Q: The target is heat shock protein HspQ from Nitrobacteraceae: MSKTSFAKFGIGQVIRHRVYEFRGVVFDVDPEFADCSGTHDAILVELRSRRDQPFYYLFAENDQNPYIAYVSEQNLMPDPTDEPVSHPQLDHLFARDENGGYRWRNVMIN

The starting binder is this nanobody: QVQLVESGGGLVQPGRSLRLSCAASGYTGIIALSAWYRQAPGKQRELVASITKSGRINYADSVKGRFTISRDNGKNTVYLQMNSLKPEDTAVYYCNVLGNGYWGQGTQVTVSS

Here is the predicted structure of the unmutated complex.
Amino acid sequence: MSKTSFAKFGIGQVIRHRVYEFRGVVFDVDPEFADCSGTHDAILVELRSRRDQPFYYLFAENDQNPYIAYVSEQNLMPDPTDEPVSHPQLDHLFARDENGGYRWRNVMIN
Amino acid sequence: QVQLVESGGGLVQPGRSLRLSCAASGYTGIIALSAWYRQAPGKQRELVASITKSGRINYADSVKGRFTISRDNGKNTVYLQMNSLKPEDTAVYYCNVLGNGYWGQGTQVTVSS
């Protein structure tokens, strides 16, 4: 029984949920499913996913209450749009790069 | 109800150290992303440091090399070790659980000679 160690999506990448179609930005990843009880501030978005694949933490868009989503790789796809993601905490931690993704913000106060 | 409680602030002389703690209640697991912010009188709140569940850390340039963020994986507690304190570090320090918008009430740090 082999497990994949390669994550398809990287930190700062904009992705979309395949079924629910919400967008988010990856800020952390587990190489396989971690116990849901260990991520209280993240909402597990589960659709009968296998546990032996990468699971991603996302700053997820929501019109009312932006949140952190925890989603299996099989339920995610690259976001085909070139639109910024709307999440208030994203602006504090990441900056938009030239390729439409995000990188950790290095804030230079001058 | 989720609550964040900061502690460890105080009045210290320049060059001294303080260790801040942020205890989260109402949580039953490990927090995915935690941060320390600070706000000086008349200024906007600014990010000081952040840490994710996997240990990915980011620091503001003004504190890099002097401050260290850490967490206790067995508790929902995040720490900020502040060394070589300067008067410019004077502020109310807040911890925040990013993603759900909860803020603590803050702890005052005052650095003066």

A: All structures and binding effects here are computed, not measured, and may be mistaken.

Q: Numbering sequentially along each chain, what do the binder edits L33->F and L98->G do?

A: L33 in CDR1 rests against target F27, F59 and L93, and L98 in CDR3 against target Q89 and L93. Together the edits are expected to enhance affinity, so this candidate becomes the template, the design that further edits build on. F33 keeps leucine's partners, adds Q89 and makes a backbone hydrogen bond to target D41. The ring may fill this largely hydrophobic patch better while glycine makes room.

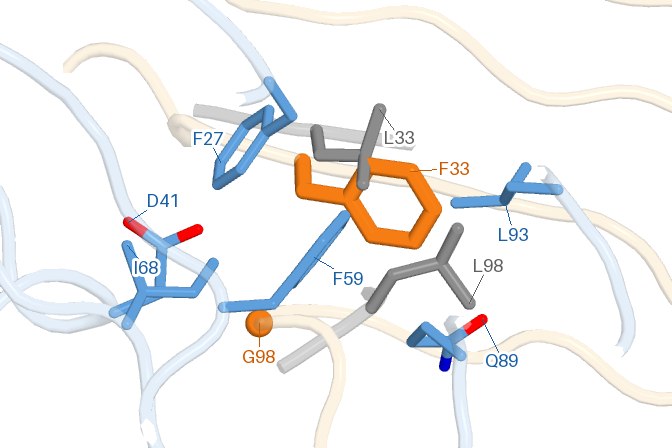
L33->F and L98->G near target F27, F59, Q89 and L93, with old side chains gray, new ones orange and target residues blue. These views use one predicted model apiece and draw its polar contacts as dashes; the text follows the consensus of the predictions, so the two can differ.

Q: What about I31->H and A32->H in CDR1?

A: I31 touches target D41, while A32 bonds to it through the backbone and meets target Y57. The pair is expected to reduce affinity. H32 hydrogen-bonds to target D35 and Y57, but H31 finds no stable partner, the pose shifts and binder F33 loses its D41 bond. The histidines may fit this loop poorly.

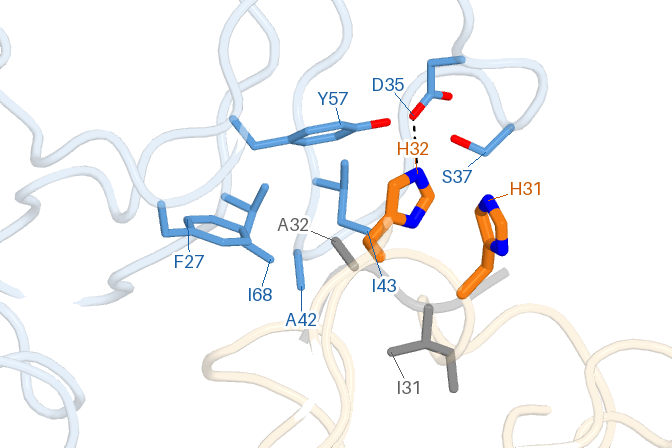
I31->H and A32->H near target D35, I43 and Y57.

Q: And N58->R with Y102->R?

A: N58 in CDR2 lies against target W104, and Y102 in CDR3 has no steady partner. Predicted affinity hardly moves, so the template stays. R58 still meets W104 and R102 remains free, so neither charge finds a new partner.

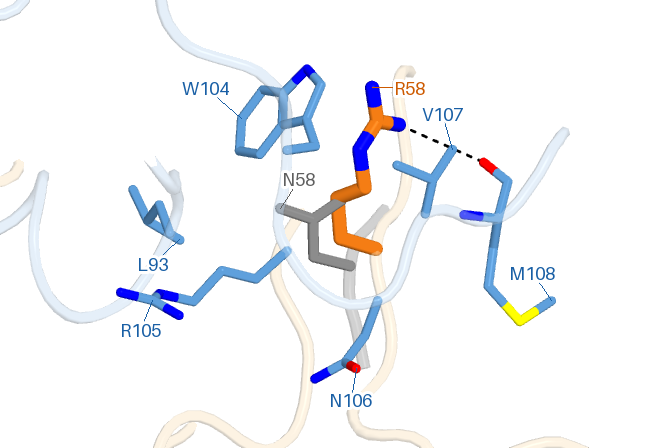
N58->R near target W104.

Q: How do K53->V and G55->S in CDR2 fare?

A: K53 forms a salt bridge with target D30 and touches Y57, while G55 has no lasting contact. A large reduction in affinity is expected. The candidate cannot be placed reliably on the target. Losing the charge pair is a plausible cause, though replacing glycine could also strain the loop.

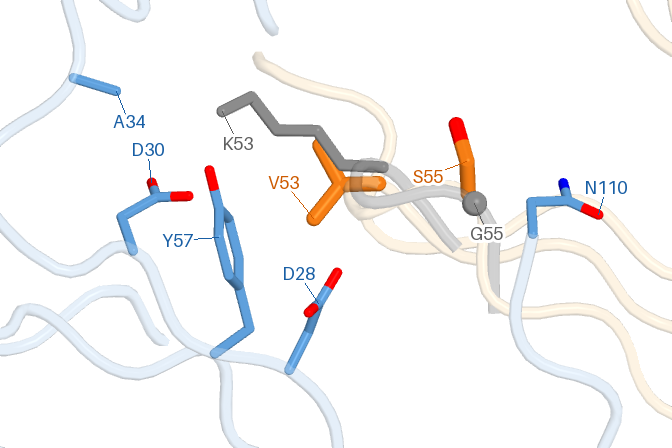
K53->V and G55->S, laid onto the earlier pose, near target D28, D30 and Y57.

Q: What does G29->A do?

A: This CDR1 glycine bonds backbone to backbone with target G38. Affinity is expected to stay about level, and the edit is dropped. Alanine touches target C36 and H40 instead, perhaps an even trade.

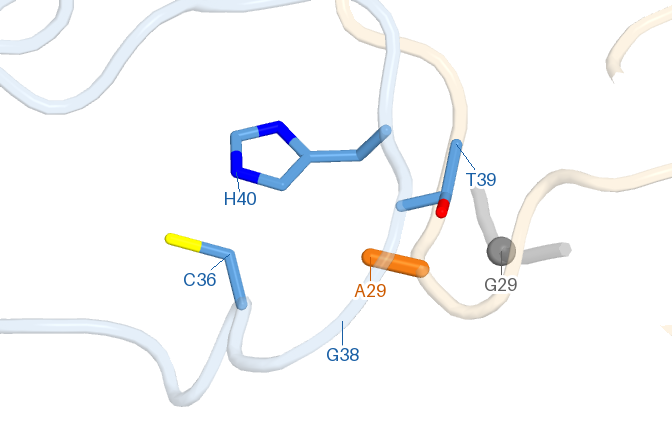
G29->A near target C36, G38 and H40.

Q: What about N58->Y, at the position facing target W104?

A: No real change in affinity is expected, so the template stands. Tyrosine also reaches target L93 and N106, but binder Y37 loses target H92 and binder N96 loses its bond to Q89, possibly cancelling the gain.

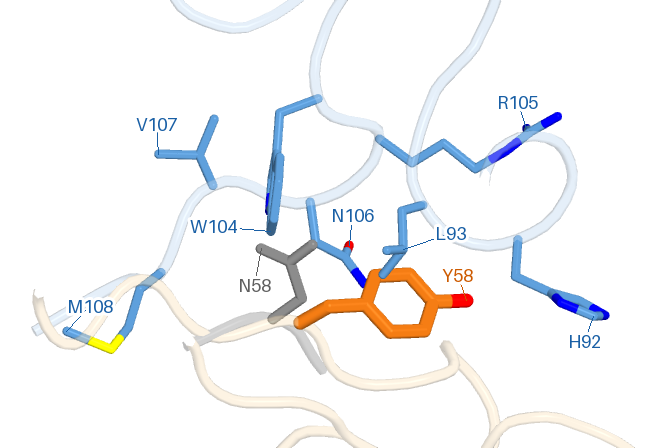
N58->Y near target L93, W104 and N106.

Q: And G101->Q in CDR3?

A: G101 has no regular contact with the target. This edit is expected to enhance affinity and joins the template. Glutamine only grazes target H40 and D41, but binder Y27 gains hydrogen bonding to D41, and binder G29 to the backbone of target T39. The benefit may be indirect, through better seating of CDR1.

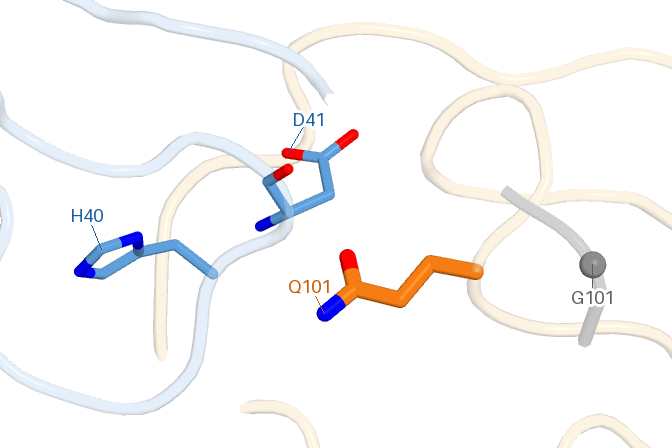
G101->Q near target H40 and D41, with the old binder laid onto the new pose.

Q: How does R56->L in CDR2 fare?

A: R56 lies against target I11 and W104. Affinity is predicted to be much the same, and the edit is left out. Leucine keeps both partners and adds I109, suggesting that a nonpolar chain serves as well as arginine here.

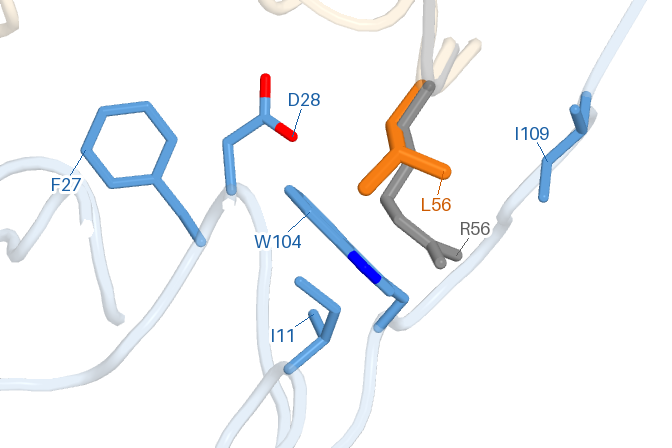
R56->L near target I11, W104 and I109.

Q: What if N58->Y comes with Q101->E?

A: N58 now touches target L93 and W104, and Q101 skims H40 and D41. This combination is expected to reduce affinity. Y58 trades W104 for target R105 and N106, E101 brushes P88, and binder Y27 loses its bonding to D41. Since N58->Y was neutral on the earlier template, repulsion between glutamate and D41 may be responsible.

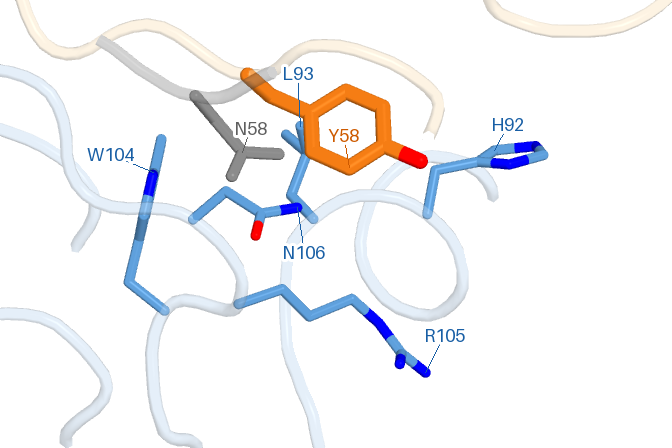
N58->Y near target L93, R105 and N106.

Q: And N58->W with Q101->Y, replacing those same residues?

A: Affinity is expected to be sharply reduced. W58 leaves target W104 for H92 and L93, Y101 meets target Y67, and binder V97 loses D41. The bulky rings may unsettle the fit, but their separate effects are unknown.

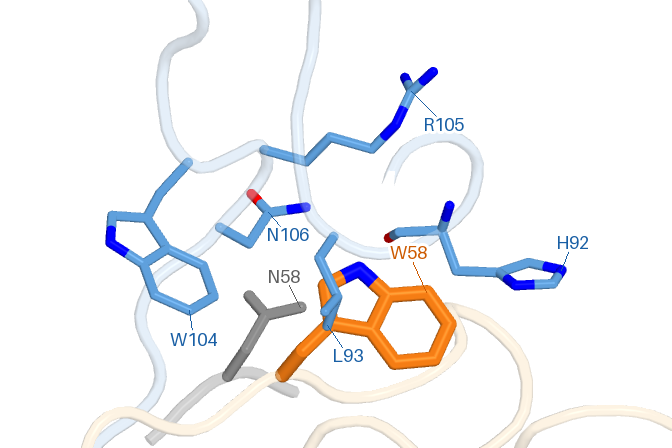
N58->W near target H92, L93 and W104.

Q: What about A32->I with N58->Y?

A: A32 contacts target D41 and Y57, and N58 contacts L93 and W104. The expected result is reduced affinity. I32 touches target F27, T39, Y57 and I68, and Y58 moves to R105 and N106. However, CDR1 loses hydrogen bonds to target T39 and D41, so a larger residue at 32 probably pushes the loop out of place.

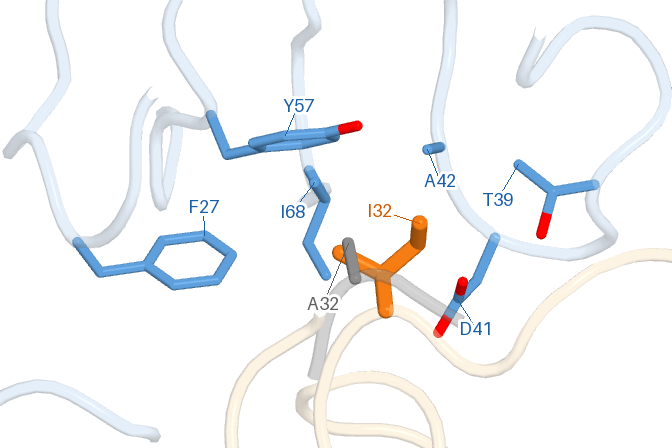
A32->I near target F27, T39, Y57 and I68.

Q: How do F33->M and Y59->N fare?

A: F33 nestles among target F27, F59, Q89 and L93, while the backbone of Y59 in CDR2 bonds to target N106. These edits are expected to reduce affinity. N59 keeps that bond, but M33 no longer reaches Q89 or L93, suggesting that a flexible chain fills the patch less well than a ring.

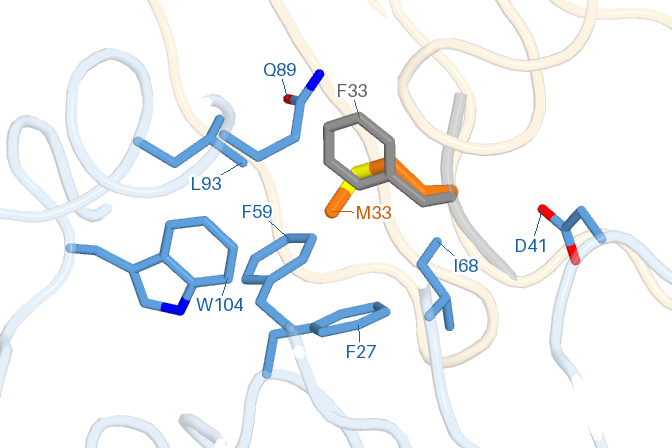
F33->M near target F27, F59, Q89 and L93.

Q: And T28->R with Y102->W?

A: T28 in CDR1 hydrogen-bonds to the backbone of target T39, and Y102 just brushes T39 and H40. Expected affinity is essentially unchanged, as is the template. R28 bonds to H40 through its backbone and W102 meets H40 and D41, but binder Y27 and G29 lose T39, perhaps offsetting that.

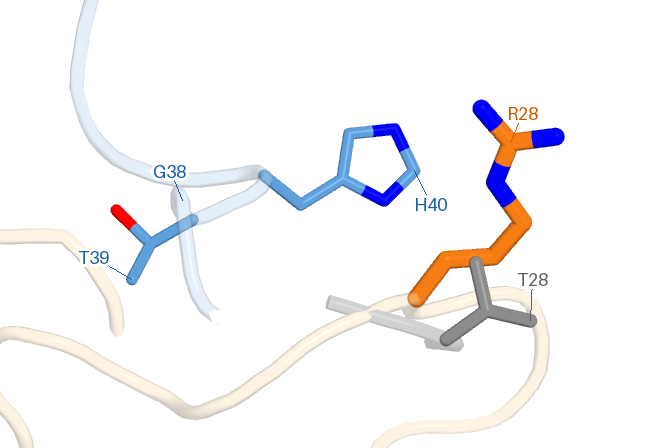
T28->R near target G38, T39 and H40.

Q: What do N100->W and Y102->Q in CDR3 do?

A: N100 only grazes target P88, and Y102 does the same with T39 and H40. The candidate is expected to enhance affinity and becomes the template. W100 lies against target P88, Q89 and H92, while Q102 has no steady partner. CDR1 also rearranges, gaining a bond to target S37 and losing others. Tryptophan covering that helical surface is the likely gain, though neither edit appears alone.

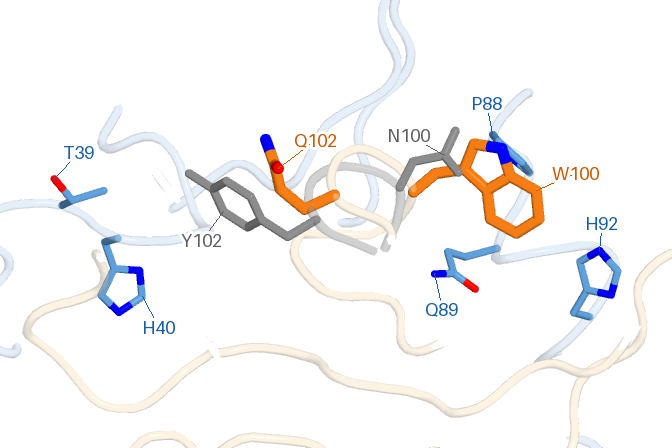
N100->W and Y102->Q near target T39, H40, P88, Q89 and H92.

Q: What about K53->Y with Q101->R?

A: K53 bonds to target D28, D30 and Y57, and Q101 now bonds to the backbone of target P66. The pair is expected to reduce affinity greatly. The binder takes a different pose, with Y53 against target F27, D28, H40 and Y57, and R101 near the like-charged target R105. The lost D30 salt bridge and this repulsion could both contribute.

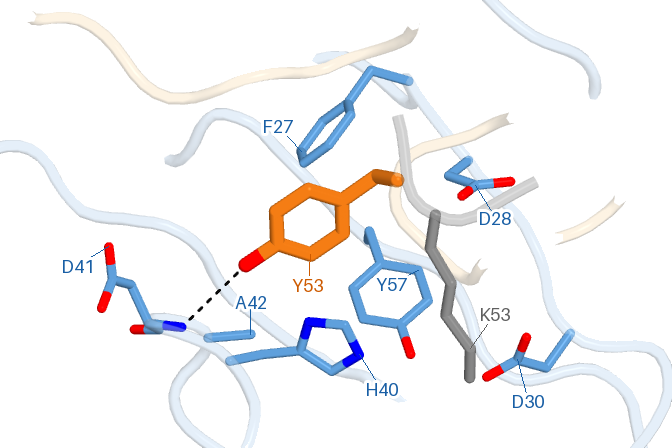
K53->Y near target D28, D30, H40 and Y57.

Q: And S50->T with N96->T?

A: S50 in CDR2 lightly touches target L93, and N96 in CDR3 hydrogen-bonds to target Q89. Reduced affinity is expected. T50 sits more firmly against L93, but T96 loses Q89, perhaps being too short, and binder K53 loses its bond to target Y57.

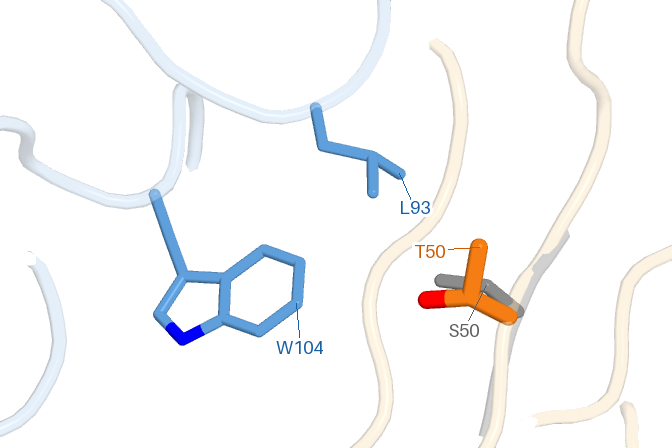
S50->T near target L93 and W104.

Q: How do Y27->Q and R56->L fare?

A: Binder Y27 in CDR1 spans target T39, H40 and D41, and R56 touches W104. This candidate is expected to reduce affinity. L56 keeps W104, but Q27 retains only H40. With R56->L neutral earlier, losing the broad ring is the likelier cause.

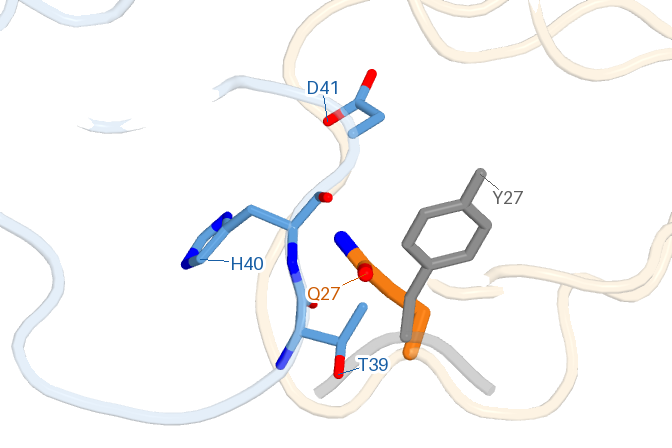
Y27->Q near target T39, H40 and D41.

Q: Which design is best overall?

A: The template carrying L33->F, L98->G, N100->W, G101->Q and Y102->Q is expected to enhance affinity greatly over the start, and its modelled interface is confident: QVQLVESGGGLVQPGRSLRLSCAASGYTGIIAFSAWYRQAPGKQRELVASITKSGRINYADSVKGRFTISRDNGKNTVYLQMNSLKPEDTAVYYCNVGGWQQWGQGTQVTVSS

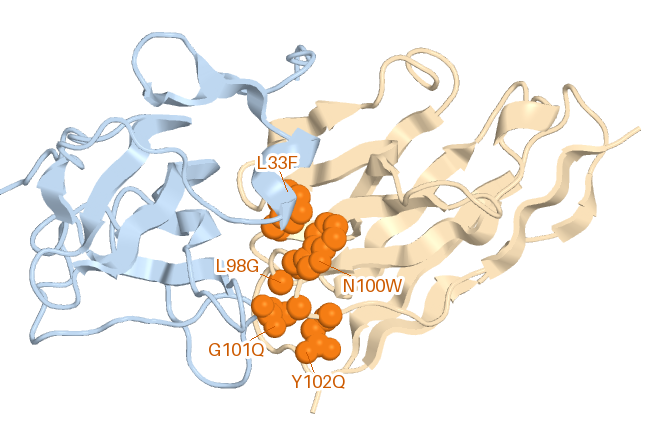
The final complex, target pale blue and binder pale orange, with side chains that differ from the start as orange spheres.

Q: What does this target want from a binder?

A: The predictions favor aromatic side chains at binder 33 against target F27, F59 and L93, at binder 100 over target P88, Q89 and H92, and at binder 27 along target T39 to D41. They favor lysine at binder 53 facing target D30, asparagine at 96 for target Q89, glutamine at 101 and a small residue at 32, with CDR1 keeping its backbone bonds to the target loop. Binder 56 and 58 tolerate some variation.

They argue against enlarging 32, replacing K53, or putting a charge or a large ring at 101, although these warnings all rest on paired edits. Extra contacts alone often bring no predicted gain, especially when existing hydrogen bonds are lost.